# Designing an antibody Fv against an archaeal ester cyclase

The target is an ester cyclase from Archaea: MAHTPSESERLARDYLESVWNQRGYAEIPSLVSASFVMYDPTAPAGDVSGPRGEVHGPDGLETFVRGVVAGFPDFHVTVRRMLSDGDVVMYDGRLRLTHEGTFFGIPPTGRRVEVRYMGQIEVADGAIEEHRVYPPVLEIAEQLGLTSLAVVPYLPRLTWGLLTRRR

The starting Fv, with its heavy chain (HC) and light chain (LC) each numbered sequentially, is: VH: QVQLQQSGPGLVKPSGTLSLTCAVSGASISDEYYWSWVRQSPGRGLEWIGGILDDGIAKYSPSLKSRVTMSVDQPKNQFSLHLTSVTAADTAVYYCARLDFKSGYWGQGTLVTVSS VL: DIQLTQSPSSLSVSVGDRVTITCRASQAIRKFLAWYQQKPGKAPKLLLYAADTLQSGVPSRFSGSGSGTDFTLTISSLQPEDFATYYCQHNSYEVFFGGGTKVEIK

Folding the sequences together gives this model.
């Protein structure tokens, strides 16, 4: 039996295209719920977006997408496959991006990122309620040439933490 | 400027295989878009057949999935359609296309007639 | 599965007339609807996307409206080059086309 997309899959595709690929910030309130949360380990803490690794509400989402696009002006997610069970959608995303701008404080490296990642989207009452991504952060950092340099500024604080045996 | 140029035979025998190729210029087949085939006949109008990414991941219309395959030739910047077990109902004008959110690029169309 | 139902299926009109074509989606598709124009022997040409946004190079006499399930294409003053068939289209996972509206000279 051939796969037939669900209504949740259609909404998830519309959300990824309109918000992320088309920078459709005006469409965000109609696509995501007021209680929307995105879980992305690259998300910085912020007054609008929320704690580190989390992006809260329509305003937080707009702030985060603008930050990602600022770092990668050619940002585009290509959905390779998408499946759903009820209101839960899972997808296989592909990114082929160029680090041409400042990405959350990281100056442009000029390097390309070519990775795949998995994402999960949950729908409630016809709107996106949750978006969870697991990007390969170490692979991205390696492709950007940042793995050893990313640790250097924090070495004194890391060694201090180990010596004090804090949790 | 993105241009799509089709090639392939316009006459196919019943139970045979319809095969068409689309050459892309002004863009790379490895751009982040699905590359599609669409057909048009008087009885069915415009009908999307399927689409393919440069890495071979394809999506096909459910009504045609059992008979359709697509492929990409990255070195030649081309993609192709194969439709097996054809009947007179498959007689149509076939288009290759890139159907983006903000753009629609179409080939010139190829009339394929299924006849003895 | 989404069905796009266009009406009318054909129109007989004169140059200068205001033309209105409708497209109804069987499920809500927000503003993800495009309009295409097709002349005999030619491939379809994109006129509008996102329900109401004109493609580059499309004359301002073309306009679109709608959201959800009901969409309209309007030609404010028909020109001789506008005699064609018009299709609505929705692109998400699959690509769906309306049945078309043929605009003919009266």
């Amino acid at each position: 039996m051939a796969h037939t997309p669900s209504e949740s899959e259609r909404l998830a595709r519309d959300y990824l295209e309109s918000v992320w690929n088309q920078r459709g910030y005006a469409e965000i309130p109609s696509l995501v719920s007021a209680s929307f949360v995105m879980y992305d380990p690259t998300a910085p803490a912020g007054d609008v977006s929320g704690p580190r690794g989390e992006v809260h509400g329509p305003d937080g989402l707009e702030t985060f997408v603008r930050g990602v696009v600022a770092g990668f002006p050619d940002f585009h997610v290509t959905v390779r496959r998408m499946l759903s069970d009820g209101d839960v959608v899972m997808y296989d995303g592909r990114l082929r991006l160029t680090h041409e701008g400042t990405f959350f404080g990281i100056p442009p490296t000029g390097r390309r990122v070519e990775v795949r990642y998995m994402g999960q989207i949950e729908v409630a009452d016809g709107a996106i309620e949750e978006h969870r991504v697991y990007p390969p952060v170490l692979e991205i950092a390696e492709q950007l040439g940042l793995t050893s340099l990313a640790v250097v500024p924090y070495l004194p604080r890391l060694t201090w933490g180990l010596l004090t045996r804090r949790r | 400027q993105v241009q799509l140029q089709q090639s392939g035979p316009g006459l196919v025998k019943p139970s045979g295989t319809l095969s068409l190729t689309c050459a892309v210029s002004g863009a790379s087949i490895s751009d982040e878009y699905y590359w599609s085939w669409v057909r048009q006949s008087p009885g069915r109008g415009l009908e999307w057949i399927g689409g393919i990414l440069d890495d071979g991941i394809a999506k096909y219309s459910p009504s045609l999935k059992s008979r359709v395959t697509m492929s990409v030739d990255q070195p030649k910047n081309q993609f192709s359609l194969h439709l097996t077990s054809v009947t007179a109902a498959d007689t149509a004008v076939y288009y290759c296309a890139r159907l983006d959110f903000k753009s629609g690029y179409w080939g010139q169309g190829t009339l394929v007639t299924v006849s003895s | 599965d989404i069905q796009l139902t266009q009406s009318p299926s054909s129109l007989s009109v004169s140059v200068g007339d205001r033309v209105t074509i409708t497209c109804r989606a069987s499920q809500a598709i927000r503003k993800f609807l495009a309009w295409y124009q097709q002349k005999p022997g030619k491939a379809p040409k994109l006129l509008l996307y996102a329900a109401d946004t004109l493609q580059s190079g499309v004359p301002s006499r073309f306009s679109g409206s709608g959201s959800g399930t009901d969409f309209t294409l309007t030609i404010s003053s028909l020109q001789p080059e506008d005699f064609a068939t018009y299709y609505c289209q929705h692109n998400s996972y699959e690509v769906f086309f309306g049945g078309g509206t043929k605009v003919e000279i009266k």

Every structure and change in binding described here is computed, and none has been measured.

## Trial 1

HC Y33, in CDR-H1, has no lasting contact with the target. What does HC Y33E do to predicted binding?

It improves it, and the mutation is kept. The glutamate only grazes target H76, so direct contacts explain little. Its negative charge may suit a target surface that carries R80, R94 and R96.

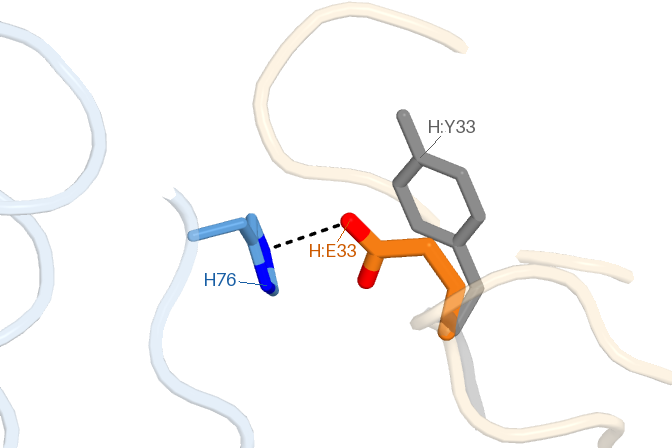
HC Y33E beside target H76, with the old side chain in gray, the new one in orange and the target in blue. Throughout, dashed lines are the polar contacts of just the one model drawn; the text counts only contacts that most of the models share.

## Trial 2

In CDR-L3, LC S92 brushes target R10 and R13, while LC Y93 rests against target P5 and R13. Is predicted binding gained or reduced with LC S92A/Y93R?

Greatly reduced, and the pair is dropped. The variant cannot be placed reliably on the target, so we have no new contacts to read and cannot tell from this trial which mutation is responsible.

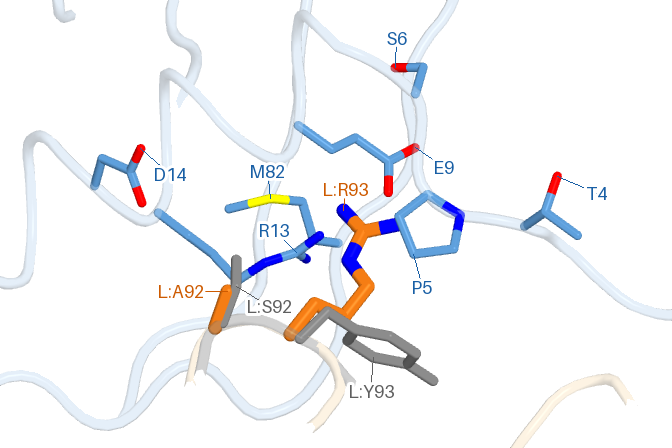
LC S92A/Y93R laid onto the earlier design's pose, near target P5, E9, R13 and D14.

## Trial 3

Now take LC Y93R alone, replacing the ring that lies against target P5 and R13. Should we expect tighter or looser binding?

Far looser, the prediction says, again without a reliable placement, so tyrosine stays. This mutation is enough to do severe damage. It probably removes useful ring packing while bringing a positive charge close to target R13.

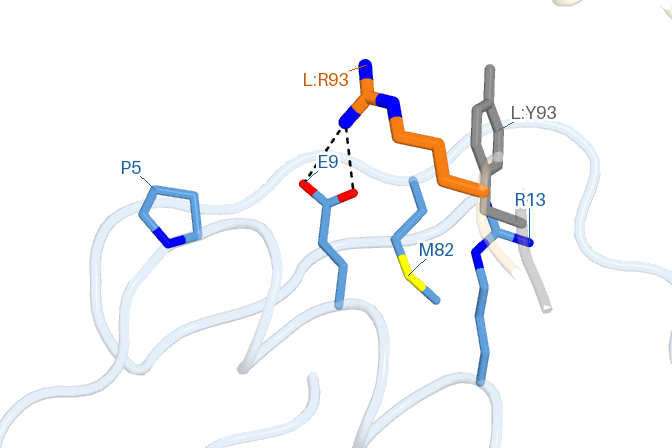
LC Y93R with target P5, E9, R13 and M82.

## Trial 4

HC E33 grazes target H76. LC R30, in CDR-L1, hydrogen-bonds to the backbone of target S30 and leans on target L31. How does HC E33Q/LC R30Y affect the computed favourability of binding?

It falls steeply, and neither mutation is kept. The glutamine still grazes H76, but the tyrosine makes only slight contact with target S30. Losing the arginine's interactions is a plausible cause, although removing the charge at HC 33 may also count.

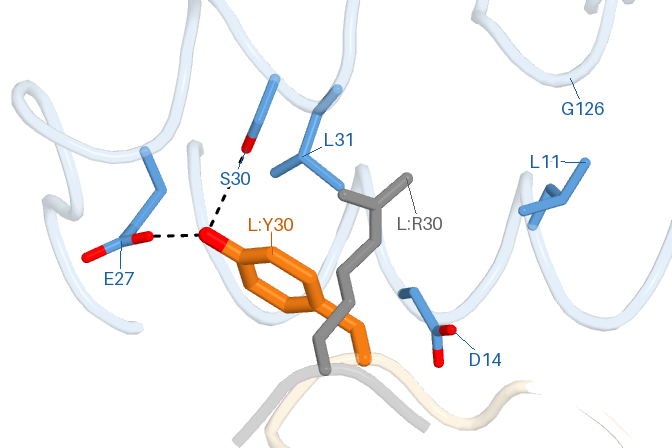
LC R30Y with target D14, E27, S30 and L31.

## Trial 5

HC E32 forms salt bridges with target R94 and R96, hydrogen-bonds to T78 and lies against H76 and R96. LC F32 sits against target D14 and S18. Is HC E32F/LC F32Y bad news for binding?

Yes, predicted binding suffers, and the pair is set aside. LC Y32 gains hydrogen bonds to target D14 and S18, and LC R30 gains a salt bridge to D14, but HC F32 only skims the target arginines. The heavy-chain losses may outweigh the light-chain gains.

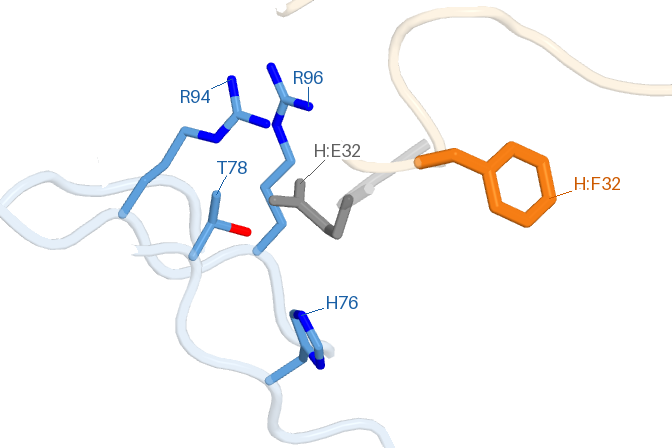
HC E32F with target H76, T78, R94 and R96.

## Trial 6

HC E32F alone replaces that same glutamate among target H76, T78, R94 and R96. True or false: compared with the best design so far, it is predicted to favor binding?

False; it disfavors binding in the model and is rejected. The phenylalanine holds only a hydrogen bond from its own backbone to target T78. A bulky, nonpolar ring seems a poor match for this polar patch.

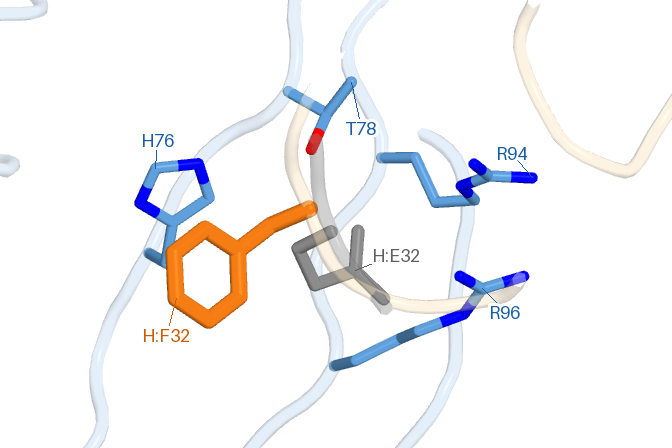
HC E32F on its own, among target H76, T78, R94 and R96.

## Trial 7

LC S92 makes only glancing contact with target R10 and R13. What does LC S92N do to predicted binding?

It improves it, and joins HC Y33E in the best design so far. The asparagine settles against target R10 and R13, forms backbone-mediated hydrogen bonds with R10 and hydrogen-bonds to D14. LC Q27 loses its hydrogen bond to R10, but the longer amide, which can both donate and accept such bonds, appears to more than compensate.

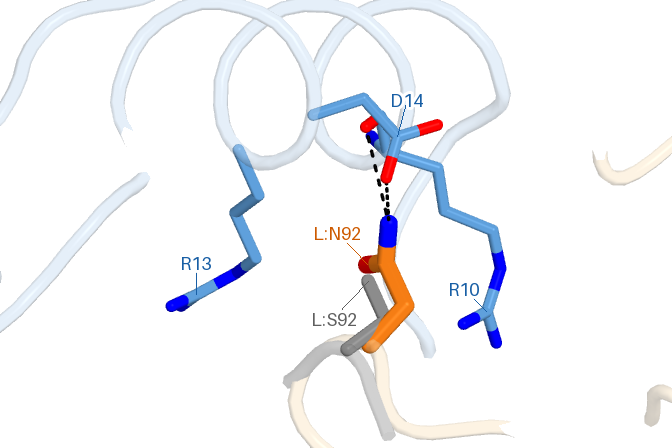
LC S92N with target R10, R13 and D14.

## Trial 8

HC S30 hydrogen-bonds through its backbone to target R96, and HC Y34 bonds to the backbone of target V79. Do we gain or lose predicted binding with HC S30A/Y34M?

We lose a great deal, and both are discarded. Alanine preserves the backbone bond, whereas methionine finds no stable contact. Farther away, LC R30 gains a bond to target S30, but LC N92 loses its bonds to R10 and LC Y93 leaves P5. Removing the tyrosine is the likelier cause, though it is not tested alone.

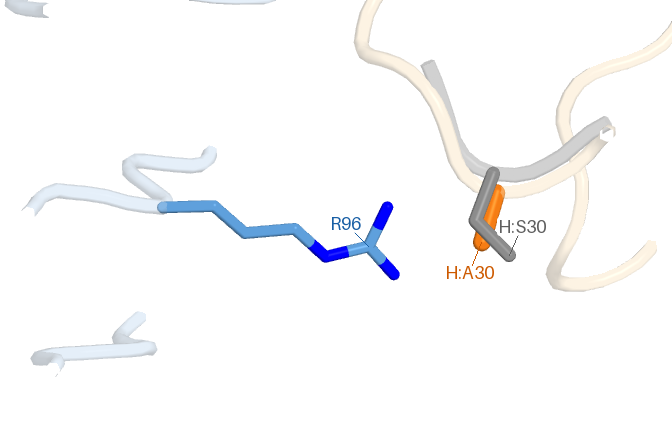
HC S30A beside target R96.

## Trial 9

LC Y93F removes just the hydroxyl from the residue resting on target P5 and R13. Is modelled binding tighter or looser?

Looser, so tyrosine remains. Phenylalanine keeps R13 but loses P5, and the backbone of LC N92 gives up its bond to target R10. New bonds from LC R30 to target E27 and S30 do not make up the difference. The hydroxyl may help seat the whole loop.

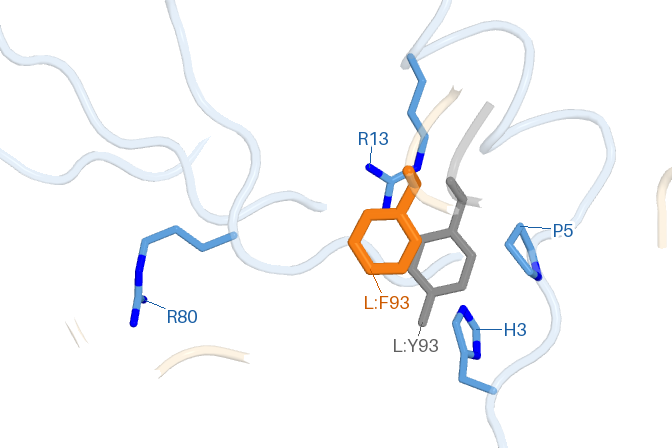
LC Y93F with target H3, P5, R13 and R80.

## Trial 10

The backbone of HC S30 bonds to target R96, while HC E32 engages target H76 and T78 and forms salt bridges with R94 and R96. What happens to the computed favourability of binding with HC S30Q/E32N?

It goes up, and both are carried forward. HC Q30 only brushes R96, while HC N32 lies against H76 and bonds through its backbone to T78. The glutamate's salt bridges are gone, but the backbone of neighbouring HC D31 now hydrogen-bonds to target R94 and R96. The loop may fit better overall, though we cannot credit either mutation separately.

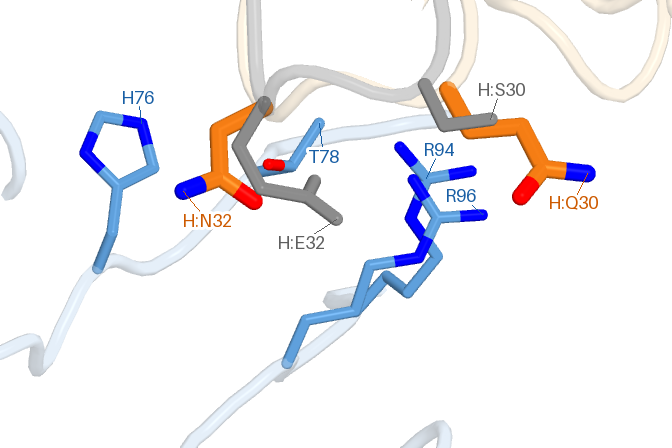
HC S30Q/E32N with target H76, T78, R94 and R96.

## Trial 11

HC K102, in CDR-H3, hydrogen-bonds to target Q22, and LC E94 forms a salt bridge with target R10. Does HC K102R/LC E94H spell trouble for binding?

No, predicted binding is about the same, and the best design so far stands. The arginine adds packing and a bond to the backbone of Q22, while the histidine trades the salt bridge for faint contact with target H3 and P5. A gain and a loss may cancel, or neither may matter much.

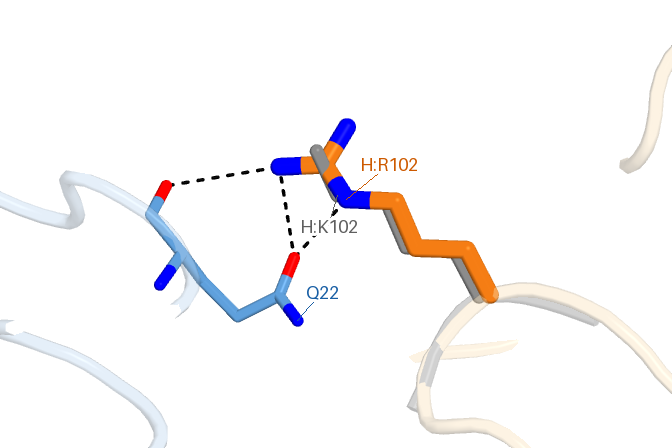
HC K102R beside target Q22.

## Trial 12

HC N32 rests on target H76, with its backbone bonded to T78. True or false: HC N32Y is expected to favor binding?

False; it strongly disfavors predicted binding, and asparagine stays. The tyrosine gives up those contacts and merely grazes target R94, to which HC D31 loses its backbone bond. HC K65 does pick up contact with target M1. As with phenylalanine here, a large ring seems to keep the loop from lying close.

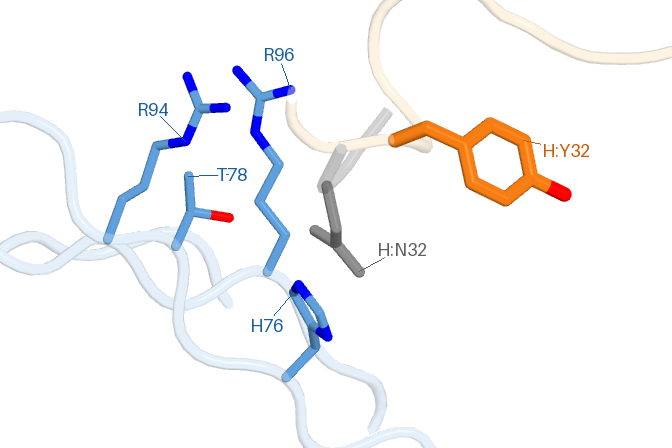
HC N32Y with target H76, T78, R94 and R96.

## Trial 13

HC Q30 only just reaches target R96. What does HC Q30D do to predicted binding?

It impairs it, so glutamine is retained. The aspartate's backbone bonds to R96, and HC N32 gains hydrogen bonds to target T78 and R94. However, N32 leaves H76, and HC D31 loses its backbone bonds to R94 and R96. The added charge yields no salt bridge and apparently shifts the loop into a less useful arrangement.

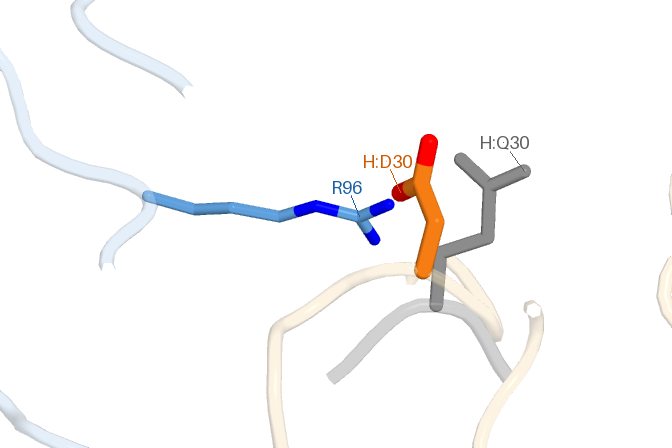
HC Q30D beside target R96.

## Trial 14

HC F101, in CDR-H3, lies against target E17 and Q22. Is predicted binding gained or reduced with HC F101V?

Reduced, and phenylalanine stays. Valine touches the same residues, so the contacts alone do not explain the result. Perhaps the smaller, branched side chain covers them less fully than a flat ring.

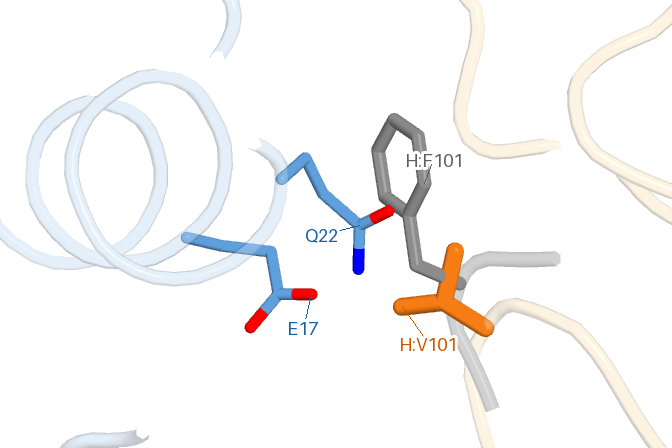
HC F101V with target E17 and Q22.

## Trial 15

HC Y34 hydrogen-bonds to the backbone of target V79 and R80, and LC N92 engages target R10, R13 and D14. Tighter or looser predicted binding after HC Y34I/LC N92Y?

Much looser, and neither is adopted. No dependable complex emerges, so the reason is uncertain. Isoleucine cannot supply the old side-chain hydrogen bonds, and tyrosine may be too large for the asparagine's site.

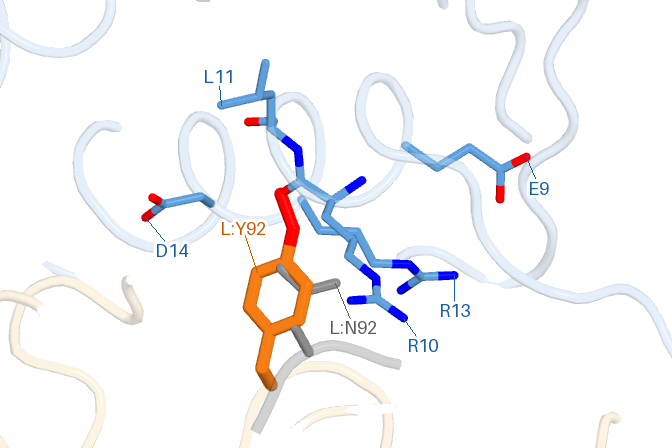
LC N92Y with target E9, R10, L11, R13 and D14.

## What this target wants from a binder

The best design overall carries HC S30Q/E32N/Y33E and LC S92N. It has a confidently modelled interface and is predicted to bind far better than the start.

Its sequence is: VH: QVQLQQSGPGLVKPSGTLSLTCAVSGASIQDNEYWSWVRQSPGRGLEWIGGILDDGIAKYSPSLKSRVTMSVDQPKNQFSLHLTSVTAADTAVYYCARLDFKSGYWGQGTLVTVSS VL: DIQLTQSPSSLSVSVGDRVTITCRASQAIRKFLAWYQQKPGKAPKLLLYAADTLQSGVPSRFSGSGSGTDFTLTISSLQPEDFATYYCQHNNYEVFFGGGTKVEIK

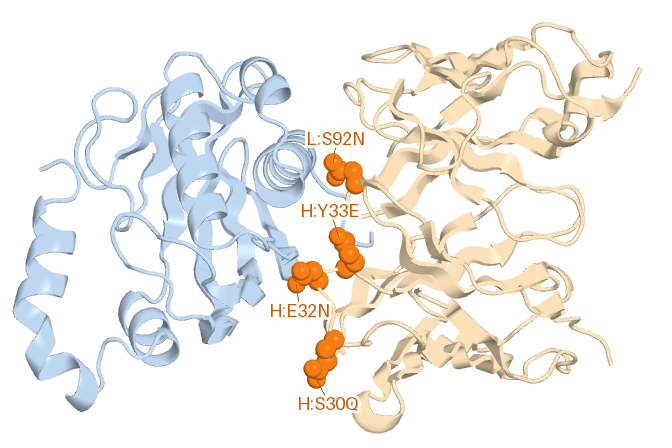
The final complex, with the target in pale blue, the binder in pale orange and the mutated side chains as orange spheres.

Along the target's arginine-rich strands, the predictions favor a polar, acidic heavy-chain surface. They prefer glutamine at HC 30 together with asparagine at HC 32, and glutamate at HC 33. HC Y34 bonds to the target backbone and looks worth preserving, though it is only ever replaced alongside another mutation. In CDR-H2, which goes untested, HC D54 and D55 pair with target arginines while HC L53 and I57 provide packing.

Along the helices, the predictions favor an amide at LC 92 for target R10, R13 and D14, tyrosine at LC 93 against P5 and R13, and an aromatic ring at HC 101 against E17 and Q22. LC R30 is probably worth keeping too.

They argue against large rings at HC 32, aspartate at HC 30, valine at HC 101, and arginine or phenylalanine at LC 93. Charge matching alone is an unreliable guide here, since the fit of the whole loop appears able to outweigh one residue's salt bridges.